Student: How does a minibinder grip a site where charged side chains surround exposed nonpolar ones? The target is a helix-turn-helix protein.

Target: MLLRHVLGQALRRIRLERGLTLRELSERSSVSMPYLSEIERGRKEASSEILDTILRVFDLTLLDLLREVADEALVLDLTPTVDVRPTELHVVREIAPLPAPYSERRPDIALAA

Starting binder: PLYTFDVDVSGKSEAQRLRMYEDAFEAVEDNFGDPSLIDSLRITLTPTTLHVEMDAKPEAERGFRDYREFLEQVAAQ

Predicted structure:
């Protein structure tokens, strides 16, 4: 488990708790929506300048953020992965022409026209 | 109403297209203030196109525009 993954998860949790969309955070931080998404998913490390900007939007100090990260890390340690993701949207995964491993396609996968 | 759009992904590698495809499902929560307004979502990936079909209540129109713009920005990178 990398620090940037825990930090990204904490930042996303804070954003969602405040009712902010990616667009709203992007507008307030002047950071692009794709870049914010990558930070939240732990694929990119926020520079000190970007992190400071995000904290200003959240009205959090660095100490506040460190507490949230510690809480996130503690939850991940104490809680087994709960494998209940509601993926019950009607999802059609169609990647052509790739030989992909088949996953069971329930609910119904319609052939795209 | 049914909302649809296409995003051109032909300039991306296969790995980038797959990542974008997977991210597109998670990005719904990131771009809609109330995801319960969405009744169904279908995303189709081809070597050139990410195609999105969304059946959602009219109140979701702003979230739909934000979602489309997010995916267009990802594709432009």
């Amino acid at each position: 488990m990398l620090l940037r993954h825990v930090l990204g998860q904490a930042l996303r949790r804070i954003r969602l708790e405040r009712g902010l969309t990616l667009r709203e955070l992007s507008e307030r931080s002047s950071v692009s929506m794709p870049y914010l998404s990558e930070i939240e998913r732990g694929r990119k490390e926020a520079s000190s300048e970007i992190l400071d900007t995000i904290l200003r939007v959240f009205d959090l100090t660095l100490l506040d953020l460190l507490r949230e990260v510690a809480d996130e890390a503690l939850v991940l340690d104490l809680t087994p992965t709960v494998d209940v993701r509601p993926t019950e949207l009607h999802v059609v995964r169609e990647i052509a022409p790739l030989p992909a491993p088949y996953s069971e396609r329930r609910p119904d996968i319609a052939l795209a026209a | 109403p049914l909302y649809t759009f296409d995003v051109d992904v032909s300039g991306k590698s296969e790995a980038q297209r797959l990542r974008m495809y997977e991210d597109a499902f998670e990005a719904v929560e990131d771009n809609f203030g109330d995801p319960s307004l969405i009744d169904s979502l279908r995303i189709t990936l081809t070597p050139t196109t990410l195609h999105v079909e969304m059946d959602a209540k009219p109140e979701a129109e702003r979230g739909f525009r934000d979602y489309r713009e997010f995916l267009e920005q990802v594709a432009a990178q």

Tutor: It has to cover the nonpolar surface while finding partners for nearby charges. All structures and binding outcomes here are computed, not measured.

Student: Is L18W+D30W+Q77I predicted to weaken the starting binder?

Tutor: Yes, greatly, and the design cannot be placed reliably on the target. Binder Asp30, in the first helix, normally forms salt bridges with target Arg12 and Arg15. Tryptophan cannot, which may contribute.

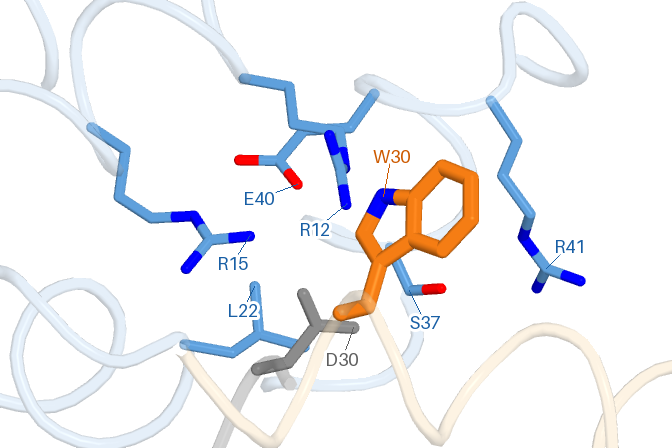
D30W, old side chain gray and new orange, with target residues including Arg12, Arg15 and Leu22 in blue. Dashes in these pictures mark polar contacts in a single prediction; the discussion ignores those that don't recur across predictions.

Student: Is Y21T+E26L+E29D+R42H a stronger predicted binder than the start?

Tutor: No, far weaker. The binder shifts, and its Leu26 rests against target Arg41 where Glu26 made a salt bridge, a plausible cost. Binder Asp29 preserves the pairing with target Arg12.

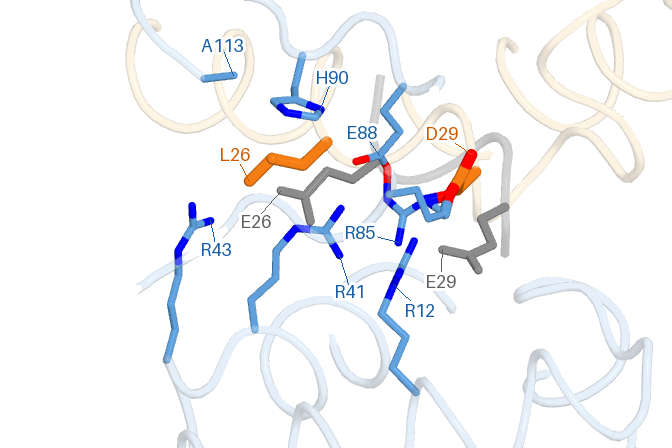
E26L and E29D, with target residues including Arg12, Arg41 and Arg43.

Student: Would you expect R19Y+F25I+Q77L to loosen the hold?

Tutor: Yes, severely. Originally, binder Arg19 lies against target Arg43, binder Phe25 grazes target Val91, and binder Gln77 meets target Pro34. No dependable complex emerges to show which change matters.

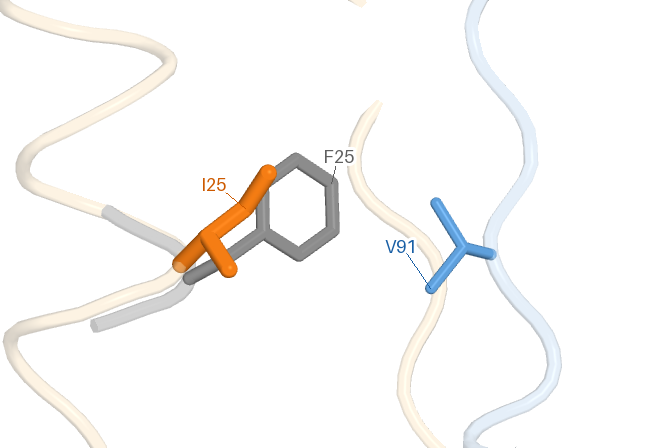
F25I overlaid on the earlier pose, beside target Val91.

Student: Does F25H+L45M+Q73M weaken predicted binding?

Tutor: Yes, it does. Binder His25 settles against target Val91, and binder Met73 retains contact with target Pro34. However, position 45 in the binder's second strand loses its backbone hydrogen bond to target Glu94, perhaps because the binder moves.

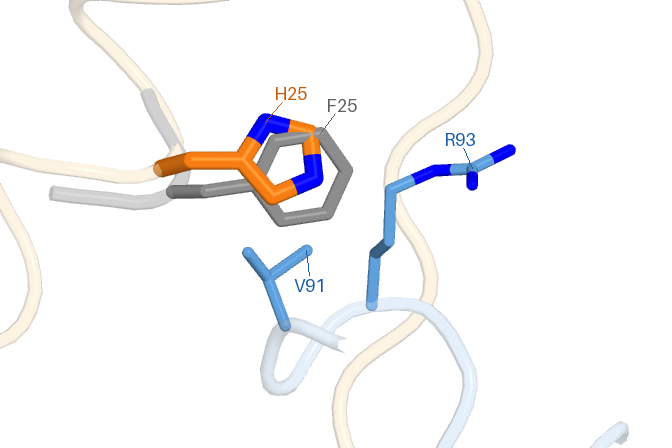
F25H near target Val91 and Arg93, with the old binder overlaid on the new pose.

Student: Is D23E+R42K+I43V+D66E modelled as stronger?

Tutor: No, much weaker, with no trustworthy placement. Binder Asp23 ordinarily pairs with target Arg41 and Arg43, and binder Asp66 with target Arg23. Every replacement conserves charge, so side-chain length and shape may matter too.

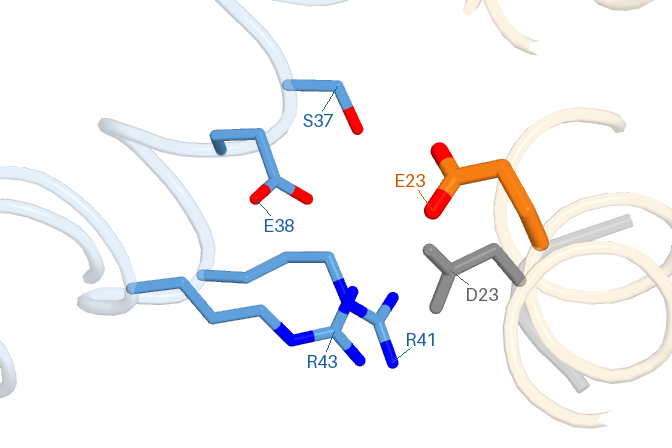
D23E overlaid on the earlier pose, with target Ser37, Glu38, Arg41 and Arg43.

Student: Should we expect a looser grip from D30Y+L41A+R42H?

Tutor: Yes, far looser, and the binding geometry is uncertain. Binder Tyr30 lacks the charge that suited target Arg12 and Arg15, while alanine trims binder Leu41, which touched target Leu89. Either could hurt.

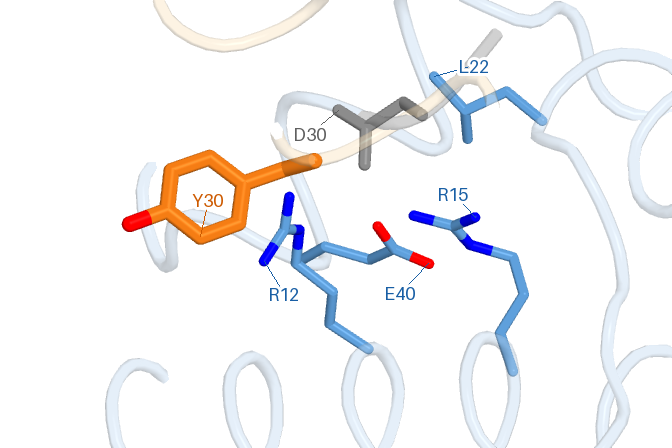
D30Y overlaid on the earlier pose, with target Arg12, Arg15, Leu22 and Glu40.

Student: Might E14W+D66Y+F70A make a weaker binder?

Tutor: Yes, much weaker by prediction, without a settled complex. The binder's second helix gives up Asp66, which paired with target Arg23, and the Phe70 ring, which covered target Leu22, Met33 and Ser37. Both charge pairing and packing probably suffer.

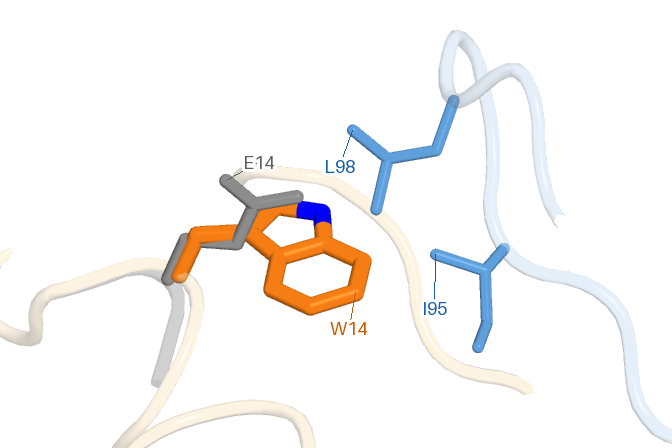
E14W overlaid on the earlier pose, near target Ile95 and Leu98.

Student: Does R42L+Q73K+V74L strengthen computed binding?

Tutor: No, it weakens it sharply. Binder Gln73 and Val74 originally sit against target Pro34, and their replacements might fit poorly there. Without a reliable structure, the cause stays open.

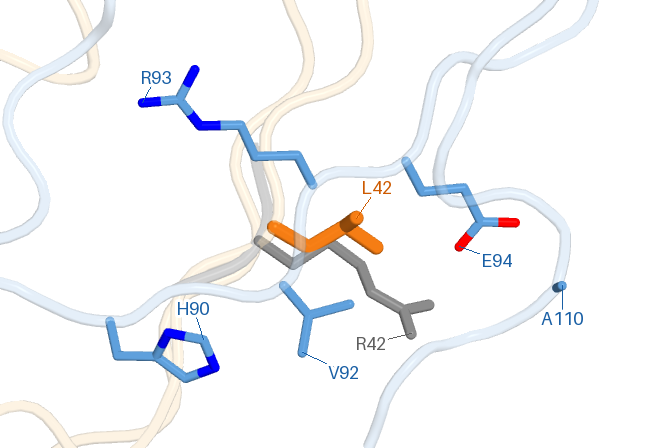
R42L, with target residues including His90, Val92 and Glu94.

Student: Would you expect F25P+A27W+E29Q+N31F to loosen the hold?

Tutor: No, the predicted hold is about unchanged, so the start remains the current lead. Binder Trp27 hydrogen-bonds to target Ser37, binder Phe31 covers target Leu22 and Met33, and binder Pro25 meets target Val91 and Arg93. Losses may offset these gains, including the salt bridge from binder Glu29 to target Arg12.

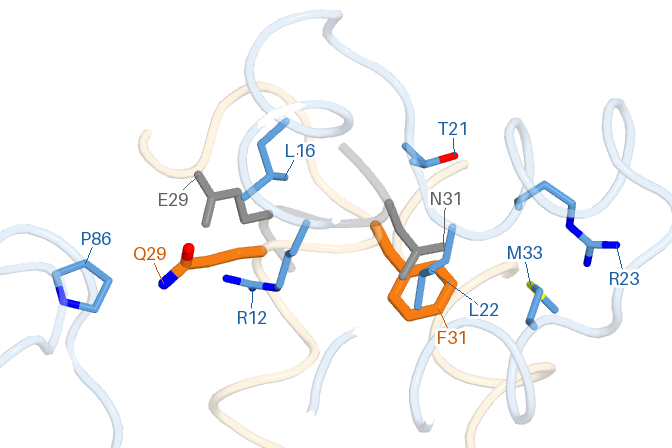
E29Q and N31F, with target residues including Arg12, Leu16, Leu22 and Met33.

Student: Is F25Y+N31L+D39R predicted to bind more weakly?

Tutor: More strongly, in fact, and it becomes the current lead. Binder Leu31 nestles against target Leu22, which asparagine only brushed, a plausible nonpolar gain. Binder Tyr25 skims target Glu94, and binder Arg39 has no lasting contact. The pose also shifts, so no single replacement earns the credit.

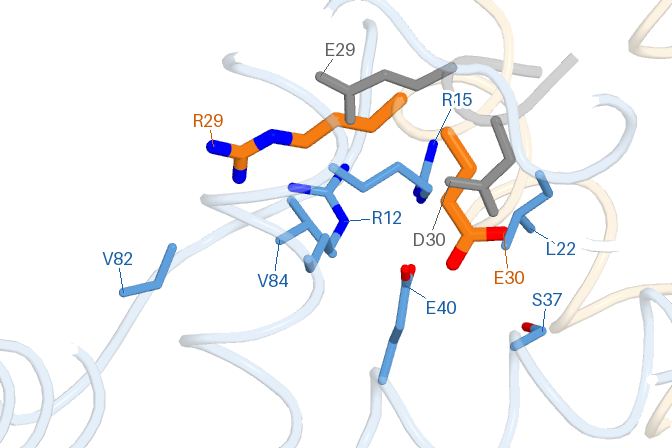
D30E and E29R, with target residues including Arg12, Arg15 and Leu22.

Student: That passes over D23Y+E29R+D30E+L45Y, which comes just before F25Y+N31L+D39R and is also made from the start. Is it predicted to be weaker than the start?

Tutor: Yes, far weaker, with no credible placement. Binder Tyr23 cannot form salt bridges with target Arg41 and Arg43, and binder Arg29 may repel target Arg12. None of its replacements is kept, and the next design builds on F25Y+N31L+D39R.

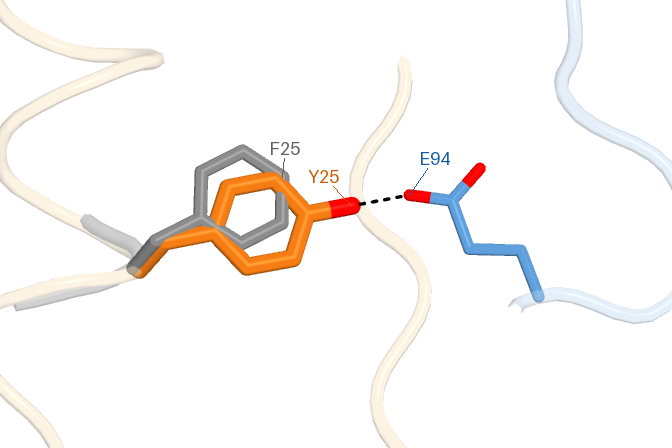
F25Y near target Glu94, with the old binder overlaid on the new pose.

Student: Would you expect Y21A+R42G+F70Y to loosen the current lead's hold?

Tutor: Yes, greatly, and the binder sits differently. Its Tyr70 still covers target Met33, Pro34 and Ser37, but its Gly42 loses arginine's contact with target Glu94. Glycine might also destabilize the strand.

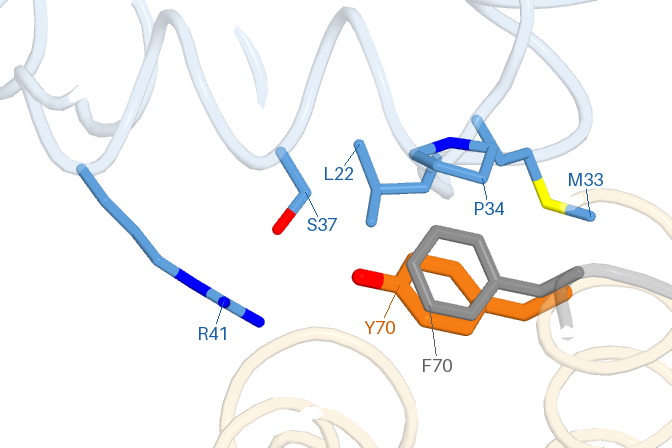
F70Y, with target residues including Met33, Pro34 and Ser37.

Student: Does A27Q+D30Q+L31E weaken modelled binding?

Tutor: Yes, drastically, leaving the complex undefined. In the current lead, binder Asp30 pairs with target Arg12, Arg15 and Arg41, and glutamine removes that charge. Binder Glu31 would also bring an acid beside nonpolar target Leu22. Both seem unfavorable.

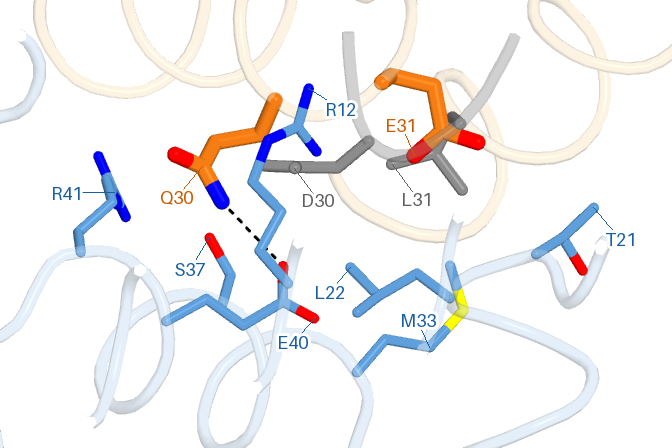
D30Q and L31E, with target residues including Arg12, Leu22 and Arg41.

Student: Is R19L+E29D+R39L+E69F predicted to be stronger than the current lead?

Tutor: No, far weaker. Binder Leu19 removes a like-charge encounter with target Arg43, and binder Phe69 still touches target Met33. Binder Asp29 loses the salt bridge to target Arg12, but these contacts hardly explain so large a drop.

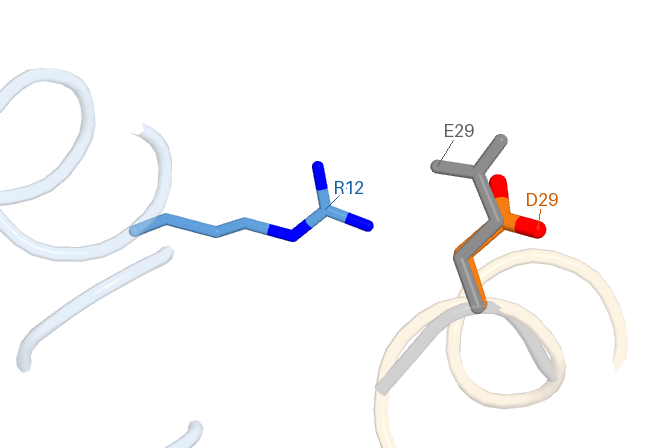
E29D near target Arg12, with the old binder overlaid on the new pose.

Student: Would you expect Y21A+V28P+G33K+F70Y to loosen the grip?

Tutor: No, the predicted grip tightens, making this the current lead. Lys33, in a binder loop, pairs with target Glu24, lies against target Thr21 and hydrogen-bonds to the backbone of target Gly19. Binder Tyr70 keeps the ring's packing and adds a hydrogen bond to target Ser37. These gains may outweigh the salt bridges lost between binder Glu29 and target Arg12, and between binder Asp30 and target Arg41. Y21A and F70Y also appear in a design that fares badly, so context seems to matter.

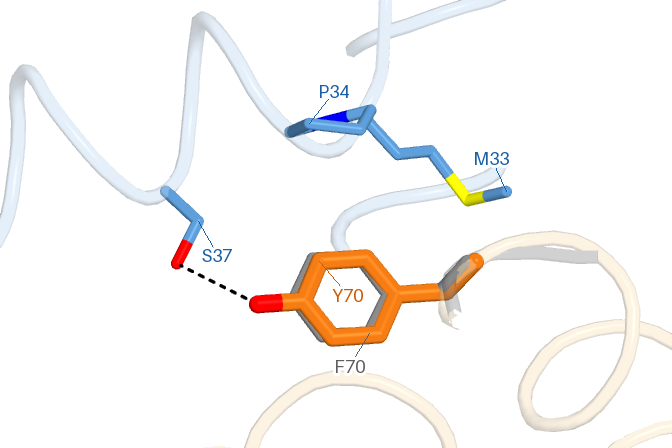
F70Y near target Met33, Pro34 and Ser37, with the old binder overlaid on the new pose.

Student: Does R19E+L31F+K57E make a weaker predicted binder?

Tutor: Yes, weaker. Binder Glu19 turns a like-charge encounter with target Arg43 into a salt bridge, and binder Phe31 presses against target Leu22 and Met33, which leucine now only grazes. Binder Glu57 has no steady partner. These apparently favorable contacts do not explain the result.

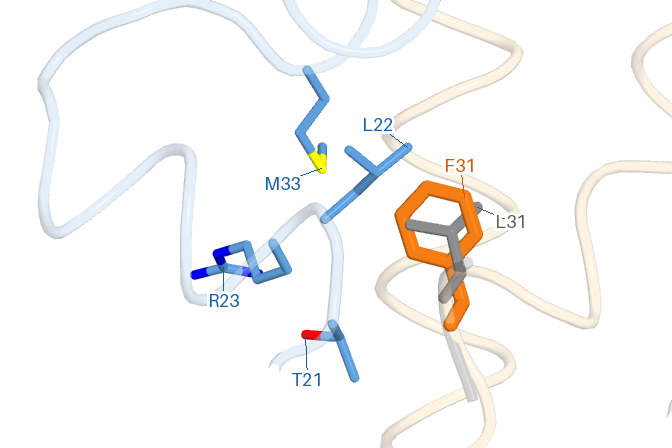
L31F near target Thr21, Leu22, Arg23 and Met33, with the old binder overlaid on the new pose.

Student: Which design is best overall?

Tutor: The one combining F25Y+N31L+D39R with Y21A+V28P+G33K+F70Y. It is predicted to bind far better than the start, with a confidently modelled interface.

Final binder: PLYTFDVDVSGKSEAQRLRMAEDAYEAPEDLFKDPSLIRSLRITLTPTTLHVEMDAKPEAERGFRDYREYLEQVAAQ

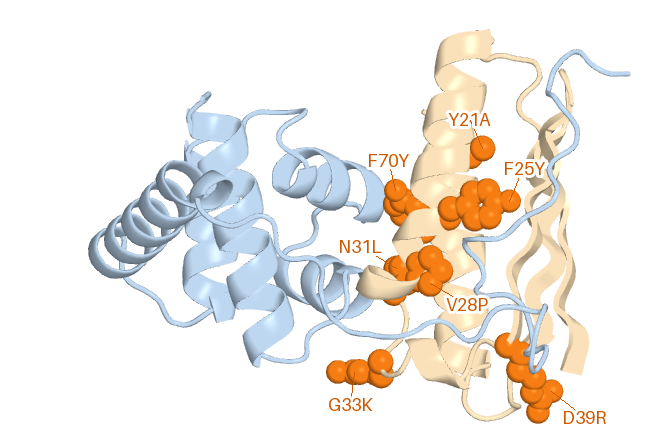
The final complex, with target pale blue, binder pale orange and side chains changed from the start as orange spheres.

Student: What does this target want from a binder?

Tutor: The predictions favor acids facing its arginines: binder Asp23 at target Arg41 and Arg43, binder Glu26 at target Arg41, binder Asp30 at target Arg12 and Arg15, and binder Asp66 and Glu69 at target Arg23. Binder Lys33 supplies the opposite charge for target Glu24.

They also favor an aromatic ring at binder position 70 over target Met33, Pro34 and Ser37, with binder Gln73 and Val74 against that proline. Binder Tyr25 and Leu41 add packing against target Tyr102.

They discourage replacing binder Asp23 or Asp30, even with glutamate, or stripping away the ring at position 70. Every design replacing binder Arg42 also fares badly. Since all replacements come in groups, each of these preferences remains an inference.